Side-chain variants of a minibinder for ribosomal silencing factor RsfS

The site on ribosomal silencing factor RsfS posed a problem of mixed chemistry. Aliphatic and aromatic side chains from strands and helices lay among acidic groups and exposed backbone, so a binder had to cover a greasy surface while accommodating polar atoms that would otherwise face water. Variants of a 94-residue helical minibinder were compared at this site. All structures and outcomes were computed predictions, assessed at the interface, and none was measured.

Target sequence: MQLEPQIKTQLQAIVEAARERRAEDVVALDLTEVSSSLEYFVICTASAGLQLNAVQENIREKAQEAGLPRPSIEGPSERWLLLAFGGSIVVHIMTKDAREYYDLEGLWSDAKVLDL

Starting binder sequence: SKNEKVLVLVKLSMLENAIENAKKHAKEAGLDKHPDVKKAVKEIEELYDVKAAEFKKRNAAGENVSEELDKFMKQLEALIDKLYALLKKLKAQQ

The two are predicted to dock like this:
Amino acid sequence: MQLEPQIKTQLQAIVEAARERRAEDVVALDLTEVSSSLEYFVICTASAGLQLNAVQENIREKAQEAGLPRPSIEGPSERWLLLAFGGSIVVHIMTKDAREYYDLEGLWSDAKVLDL
Amino acid sequence: SKNEKVLVLVKLSMLENAIENAKKHAKEAGLDKHPDVKKAVKEIEELYDVKAAEFKKRNAAGENVSEELDKFMKQLEALIDKLYALLKKLKAQQ
Repeated sequence: MQLEPQIKTQLQAIVEAARERRAEDVVALDLTEVSSSLEYFVICTASAGLQLNAVQENIREKAQEAGLPRPSIEGPSERWLLLAFGGSIVVHIMTKDAREYYDLEGLWSDAKVLDL
Repeated sequence: SKNEKVLVLVKLSMLENAIENAKKHAKEAGLDKHPDVKKAVKEIEELYDVKAAEFKKRNAAGENVSEELDKFMKQLEALIDKLYALLKKLKAQQ
């Protein structure tokens, strides 16, 4: 099943924004066939503090340029930040230890990994 | 809002997976059958099951549960951290 072009462009913008700030292990997941309430995740790894905030700010800016609404941002934490865009795209910016602690990719191992 | 409802579900799913991941680590360490480990896991799972069901119901009804969920998340993570500390102690005794 092909992504809609707008969603693909928006996910690409988020992934590129994360990489521009040197986030590691950037992964995009399509959850639409395995969840009734969640659609797309982007997961990336950044160090706490300055880099995590820089990644978040660039993602917000580039997502807006790609047509996404202002996100809800939760969990100002040293290890983990969530951005929710219109209920369709959720971005996880996590430290390496947080990513391992939650094993988020393991939870969604049946989701389609998007090549972006 | 729609964002808030989705974030509740995401946070609950993350907690559930943190529990399953801790159980996996206990099994990898050969400690999943240890009575103290089994008791700790059971207590965590029972608390999660009750609270997650409550949060999901309230969230579906439109209630704003964000602050309560964040407190619960910290509570459950503290219990999971205690489980990891127990695993480390028992592993050192092997």

Each candidate carried one or two swaps in the binder and was compared with the parent, the best design up to that point.

Within the binder, p.Glu77Lys left predicted affinity about the same, and the starting design remained the parent. Glu77, in helix 3, had rested against target Tyr101, with a backbone hydrogen bond to that residue and a hydrogen bond to target Tyr102. Lysine lost the bonds but still lay against Tyr101, which binder Tyr84 now also touched. Tolerance of the charge reversal suggested that an acid was not essential here.

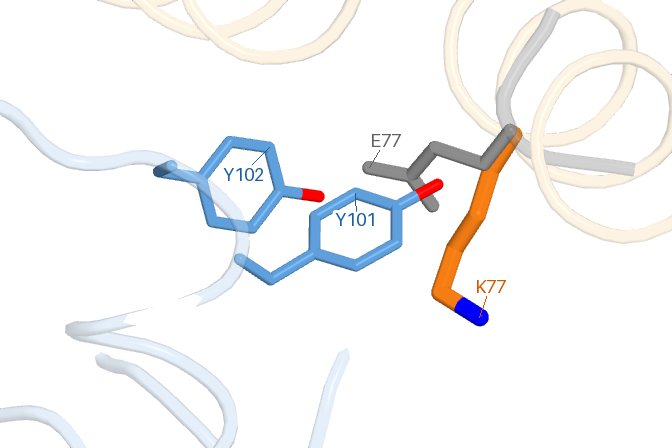
The p.Glu77Lys swap beside target Tyr101 and Tyr102, with the old side chain gray, the new one orange and target residues blue. Here and below, any dashes link polar atoms that lie close in one sampled model; only those that persist from model to model count as bonds in the text.

Introduced together, p.Val10Ala and p.Leu79Lys improved the modelled affinity, and this candidate became the parent. In helix 1, Val10 had touched target Phe41, Leu82 and Val90. Alanine kept only Phe41, while binder Met14 gained contact with target Leu104. Position 79 in helix 3 made no steady target contact with either side chain. The smaller residue may have let helix 1 settle more favorably, although neither swap was tested alone.

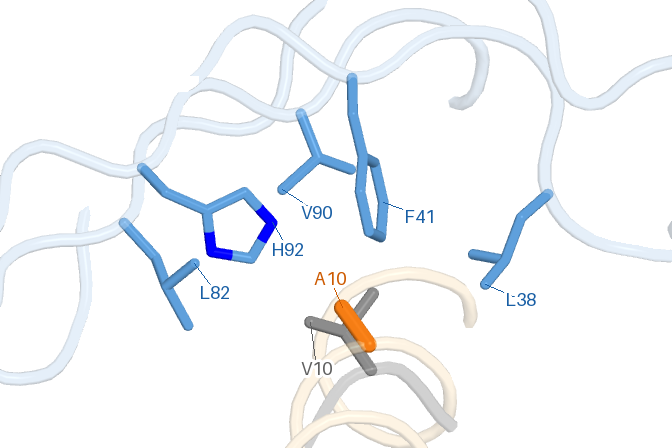
The p.Val10Ala swap among target Leu38, Phe41, Leu82, Val90 and His92.

In silico, p.Asn21His with p.Asp81Trp lowered affinity, and the parent was kept. Asn21 in helix 1 had hydrogen-bonded to the backbone of target Glu100 and Tyr101, whereas histidine bonded to the neighboring Asp103. In helix 3, tryptophan replaced the hydrogen bond from Asp81 to target Tyr101 with simple packing, and binder Glu77 lost its backbone bond to that tyrosine. Either swap could have caused the decline.

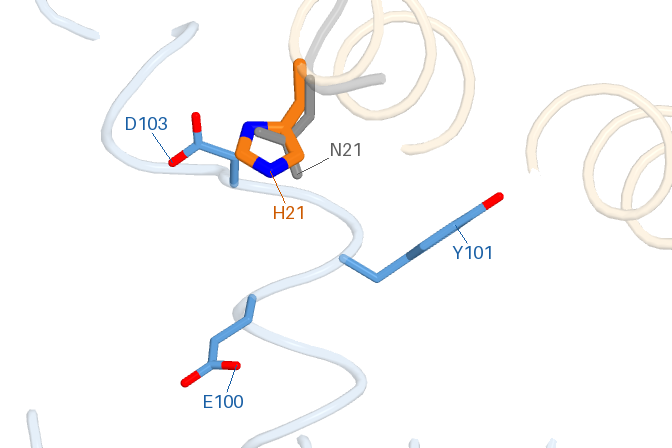
The p.Asn21His swap near target Glu100, Tyr101 and Asp103.

The p.Asn17Trp change decreased the binder's predicted affinity and was set aside. The parent's Asn17, in helix 1, lay against target Leu104 and Leu107, but tryptophan retained only Leu107. Despite these hydrophobic neighbors, the large ring found no new partner, which suggested limited room at this position.

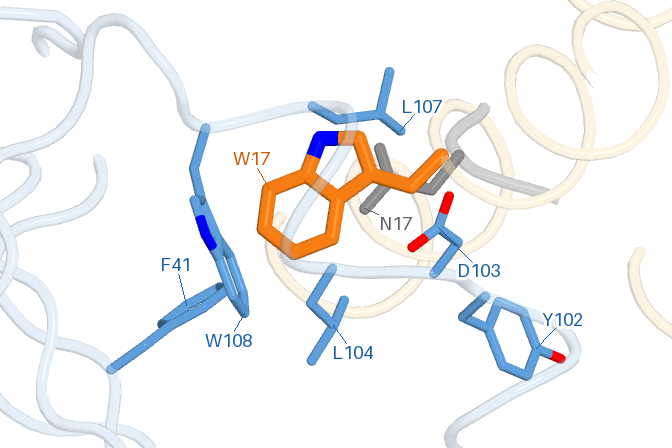
The p.Asn17Trp swap with target Phe41, Tyr102, Asp103, Leu104, Leu107 and Trp108.

Combining p.Asn21Val and p.Asp36Glu gave an improved computed affinity, and both swaps were carried forward. Valine stayed against target Asp103 but could not form asparagine's hydrogen bonds to the backbone of target Glu100 and Tyr101. Binder position 36, in helix 2, had no lasting contact with the target before or after. Interfacial hydrogen bonds must repay the cost of displacing water, so those lost may have been worth little, but the contacts did not explain the gain.

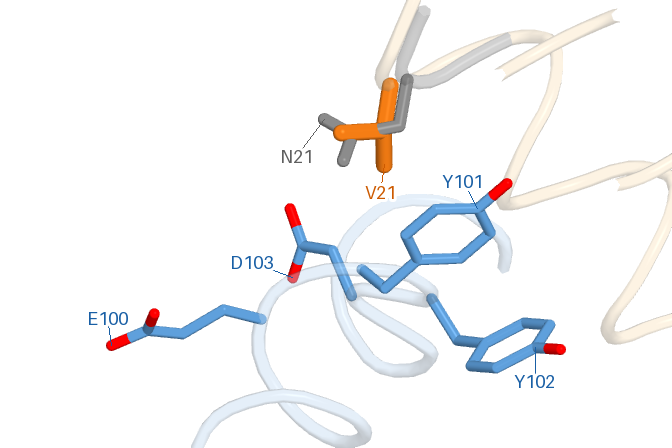
The p.Asn21Val swap beside target Glu100, Tyr101, Tyr102 and Asp103.

The p.Glu77Asp swap was predicted to lower affinity sharply, so the parent stood. Aspartate touched and hydrogen-bonded to target Tyr101, but lacked glutamate's backbone bond to that residue and its bond to target Tyr102. Binder Asp81 also lost its hydrogen bond to Tyr101. Aspartate has the same charge on a chain one methylene shorter, and lysine had been tolerated, so reach appeared to matter more than charge.

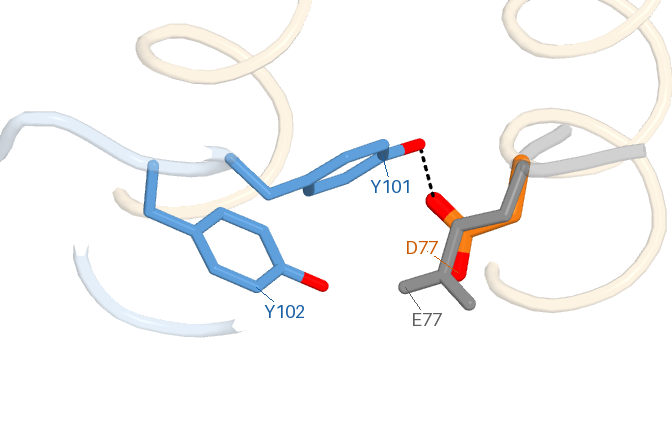
The p.Glu77Asp swap next to target Tyr101 and Tyr102.

Within the binder, p.Glu16Ala plus p.Asp81Pro greatly decreased predicted affinity, and neither was retained. Alanine removed a glancing contact between helix 1 and target Leu107. Proline abolished the hydrogen bond from position 81 to target Tyr101, and the backbone bond from binder Glu77 to that residue also disappeared. Proline lacks an amide hydrogen and may have distorted helix 3, though its effect was not isolated.

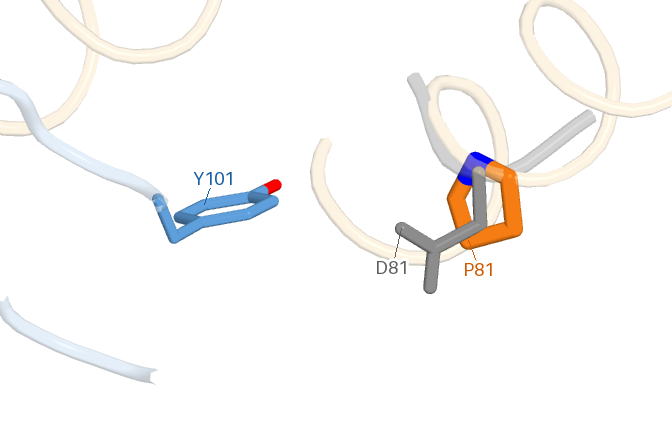
The p.Asp81Pro swap opposite target Tyr101.

Introduced as a pair, p.Leu9Phe and p.Glu77Ser compromised the modelled affinity, leaving the parent in place. Phenylalanine in helix 1 settled against target Ser37 and Leu38, loop residues that leucine had only grazed. Serine preserved the backbone hydrogen bond to target Tyr101 but gave up packing against it, along with the bond to target Tyr102. This fitted a need for length at position 77, although the phenylalanine could also have contributed.

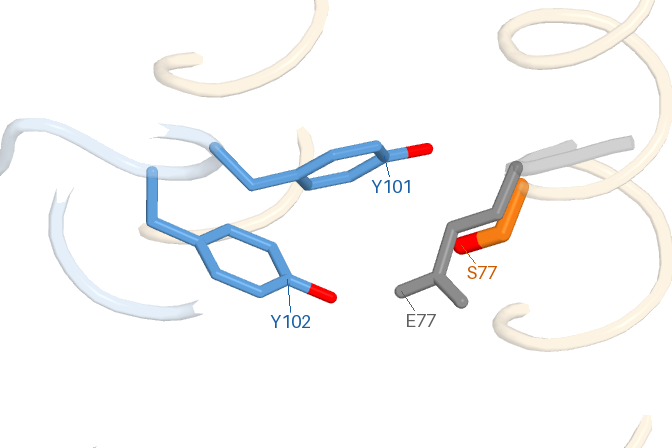
The p.Glu77Ser swap with target Tyr101 and Tyr102.

In silico, p.Ala10Tyr lowered affinity by a wide margin and was not kept. Alanine had touched only target Phe41, while tyrosine also reached Leu38, Leu82, His92 and Trp108 and hydrogen-bonded to His92. Nearer the start of helix 1, binder Val6 gained contact with target Ser37 and Leu38, but binder Asn3 lost its packing against target Ser72 and Ala84 and its bond to the Ala84 backbone. The ring probably displaced the helix, at a cost that outweighed its added contacts.

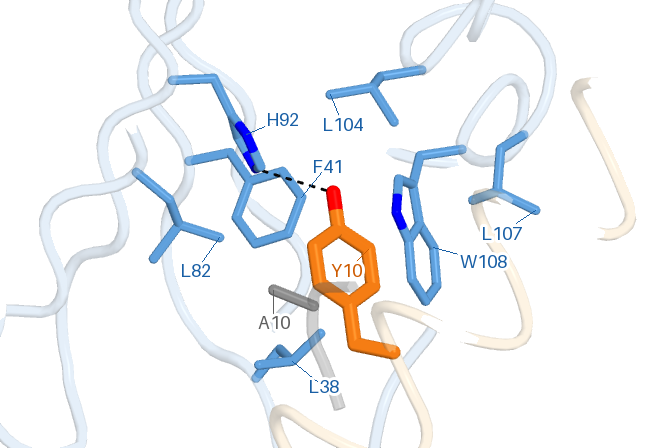
The p.Ala10Tyr swap among target Leu38, Phe41, Leu82, His92, Leu104, Leu107 and Trp108.

The p.Asn17Gly change greatly increased the binder's predicted affinity, and this candidate became the parent. Asparagine had leaned on target Leu107, whereas glycine only brushed Tyr101, Tyr102 and Leu107. Along helix 1, binder Leu7, Lys11 and Met14 gained packing against target Ser72, Glu74 and Leu82, respectively. In helix 3, Met73 drew back from target Trp80 and Glu77 lost its backbone bond to target Tyr101. Glycine usually destabilizes a helix, but removing the side chain here plausibly let helix 1 sit closer to the target.

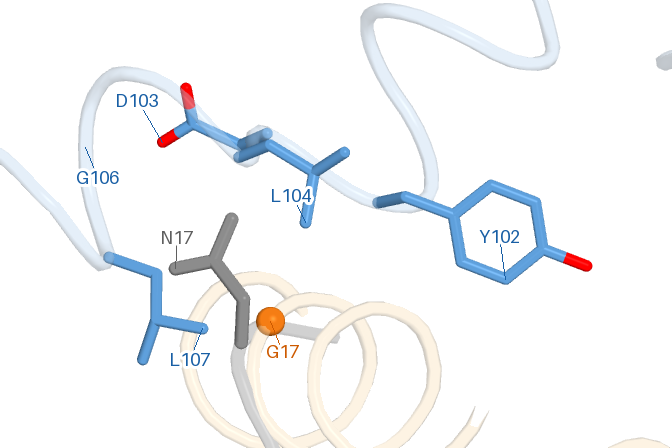
The p.Asn17Gly swap near target Tyr102, Asp103, Leu104, Gly106 and Leu107.

With p.Val21Trp, computed affinity was essentially conserved, and the parent kept its valine. Tryptophan maintained contact with target Asp103, reached Tyr101 and hydrogen-bonded to the Glu100 backbone. Backbone bonds also appeared from binder Ala18 to target Tyr102 and from binder Glu77 to target Tyr101. Position 21 evidently had room for bulk, but the extra contacts brought no clear benefit.

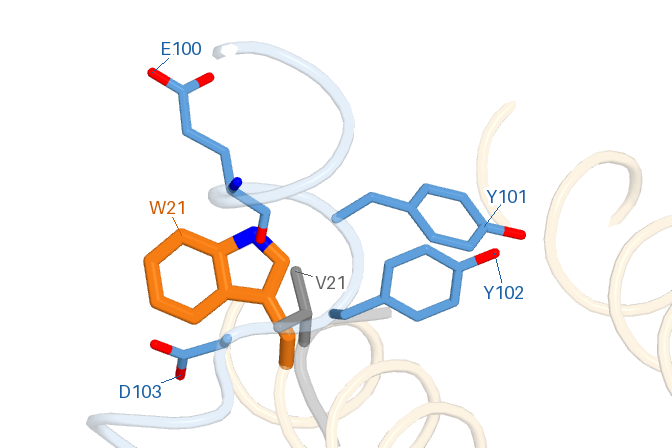
The p.Val21Trp swap beside target Glu100, Tyr101, Tyr102 and Asp103.

Together, p.Gly17Arg and p.Asp81Glu were predicted to lower affinity severely and were dropped. Arginine lay against target Leu107, while the contacts of binder Leu7 with target Ser72 and binder Met14 with target Leu82, both gained with glycine, vanished. Glutamate at position 81 merely skimmed target Tyr101, where aspartate had made a hydrogen bond. A side chain at position 17 may have pushed helix 1 outward again, but the loss could not be divided between the swaps.

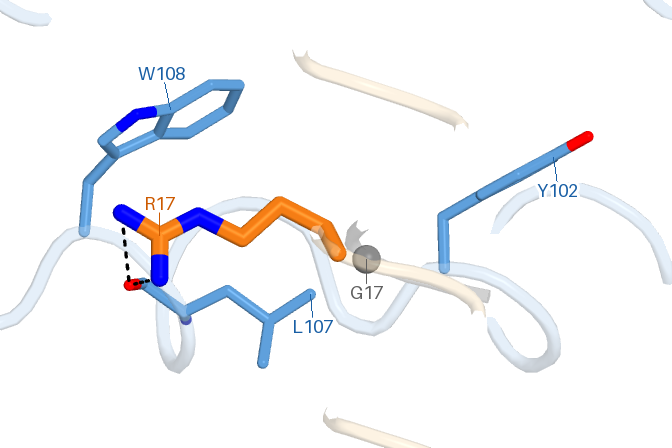
The p.Gly17Arg swap with target Tyr102, Leu107 and Trp108.

Within the binder, p.Glu16Lys with p.Val21Asn did not appreciably alter predicted affinity, and the parent was unchanged. Lysine touched target Leu107 as glutamate had. Asparagine restored hydrogen bonds to the backbone of target Glu100 and Tyr101, while binder Lys24 formed a salt bridge with target Asp103 and binder Ala18 made a backbone bond with target Tyr102. Competition from water may have limited the value of these polar additions.

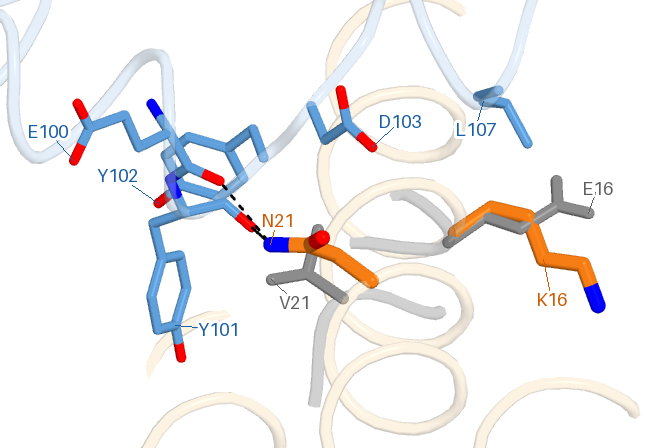
The p.Val21Asn and p.Glu16Lys swaps near target Glu100, Tyr101, Tyr102, Asp103 and Leu107.

Introduced alone, p.Ala18Val compromised the modelled affinity and was not carried forward. Both side chains sat in helix 1 against target Tyr101 and Tyr102, but with valine present, binder Met14 lost contact with target His92. The branched side chain, which also suits helices less well, was probably too bulky for this close approach.

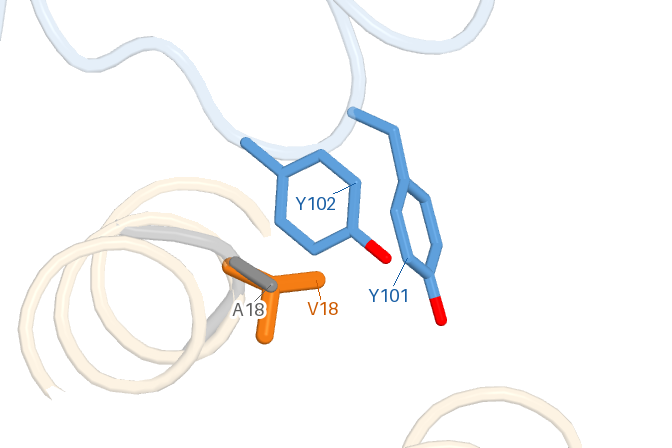
The p.Ala18Val swap against target Tyr101 and Tyr102.

In silico, p.Lys11Val with p.Met14Ile lowered affinity, and the parent was retained. Valine removed the salt bridge from helix 1 to target Glu74. Isoleucine kept methionine's contacts with target Leu82, His92, Met94, Tyr102 and Leu104 but missed Trp80. Binder Met73 came against target Trp80 and Tyr102, while binder Asn3 lost its hydrogen bond to target Ser72. Loss of the charge pair, of methionine's flexible reach, or of both could have been responsible.

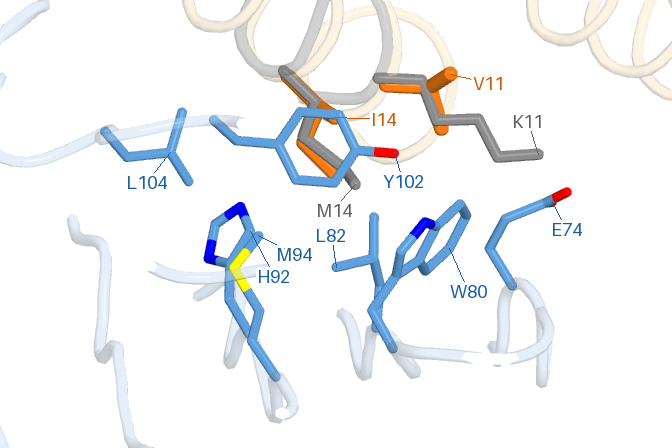
The p.Met14Ile and p.Lys11Val swaps among target Glu74, Trp80, Leu82, His92, Met94, Tyr102 and Leu104.

The p.Ser13Thr and p.Val21Asn changes together left predicted affinity much as it was, and neither was adopted. In helix 1, threonine firmed up serine's faint contacts with target Phe41 and Trp108, but binder Leu9 and Ala10 lost touch with target Leu38 and Phe41, respectively. Asparagine bonded to the backbone of target Glu100, and the salt bridge from binder Lys24 to target Asp103 reappeared. The gains and losses seemed to cancel.

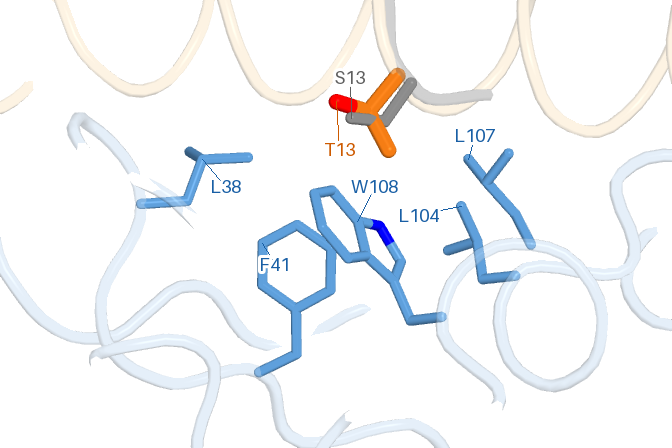
The p.Ser13Thr swap with target Leu38, Phe41, Leu104, Leu107 and Trp108.

Placed in helix 3, p.Met73Trp gave a computed affinity close to that of the parent, which was kept. Methionine had scarcely reached target Trp80, whereas tryptophan lay against both Trp80 and Tyr102. In exchange, binder Glu77 lost packing against target Tyr101 and Tyr102, and binder Ile80 parted from Tyr101. The larger ring apparently redistributed contact along the helix without net gain.

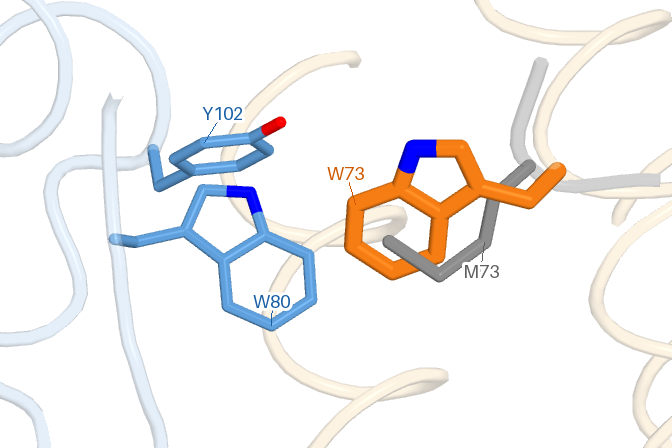
The p.Met73Trp swap beside target Trp80 and Tyr102.

The pair p.Lys11Arg and p.Met73Ala was predicted to leave affinity about level and did not replace the parent. Arginine rested on target Trp80 instead of forming lysine's salt bridge with target Glu74. Alanine made no steady target contact, and binder Ile80 lost contact with target Tyr101. Neither the salt bridge nor Met73 seemed indispensable, although arginine's new contact may have compensated.

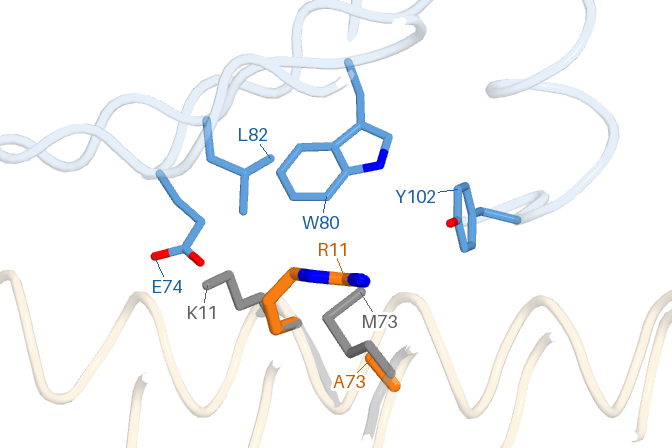
The p.Lys11Arg and p.Met73Ala swaps near target Glu74, Trp80, Leu82 and Tyr102.

Within the binder, p.Leu7Phe with p.Glu16Ser made little difference to predicted affinity, and the parent stood. Phenylalanine kept leucine's contacts with target Ser72, Glu74, Leu82 and Ala84 and extended to Ile73 and Leu83, while serine still touched target Leu107. Binder Lys2 gained contact with target Gly86 as binder Asn3 lost it with target Phe85. This strand surface appeared to accept either hydrophobic side chain.

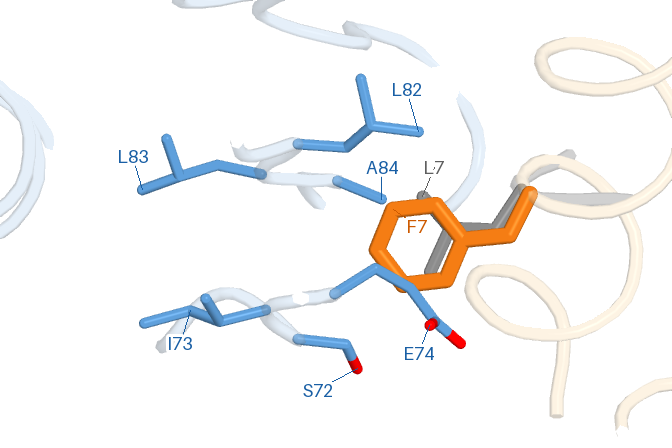
The p.Leu7Phe swap over target Ser72, Ile73, Glu74, Leu82, Leu83 and Ala84.

The best candidate overall carried p.Val10Ala, p.Asn17Gly, p.Asn21Val, p.Asp36Glu and p.Leu79Lys. Its predicted affinity was far better than that of the starting design, and its interface was modelled with confidence.

Final binder sequence: SKNEKVLVLAKLSMLEGAIEVAKKHAKEAGLDKHPEVKKAVKEIEELYDVKAAEFKKRNAAGENVSEELDKFMKQLEAKIDKLYALLKKLKAQQ

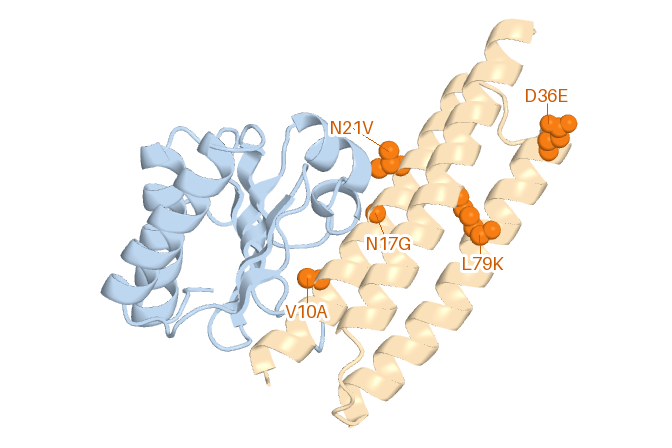
The whole final complex, with the target pale blue, the binder pale orange and side chains that differ from the start shown as orange spheres.

Taken together, the predictions favored a close-fitting helix 1 with small residues at binder positions 10, 17 and 18. Glycine at 17 gave the clearest benefit, and enlarging Ala10 to tyrosine or Ala18 to valine was costly. Hydrophobic contact came chiefly from leucine or phenylalanine at binder position 7, over the target's strands, and from binder Met14, among target Trp80, Leu82, His92, Met94, Tyr102 and Leu104. Binder Asn3, which was never varied, hydrogen-bonded to target Ser72 and nearby backbone, and a long basic residue suited binder position 11.

On helix 3, the predictions favored a long side chain at position 77, either glutamate or lysine, against target Tyr101. Binder Ile80 also touched that tyrosine and Asp81 hydrogen-bonded to it. Every candidate that replaced Asp81 fared worse, though each carried a second swap. Binder positions 16, 21 and 73 accepted varied chemistry. The predictions argued against bulk at 10, 17 or 18, a short side chain at 77 and, less certainly, proline within helix 3.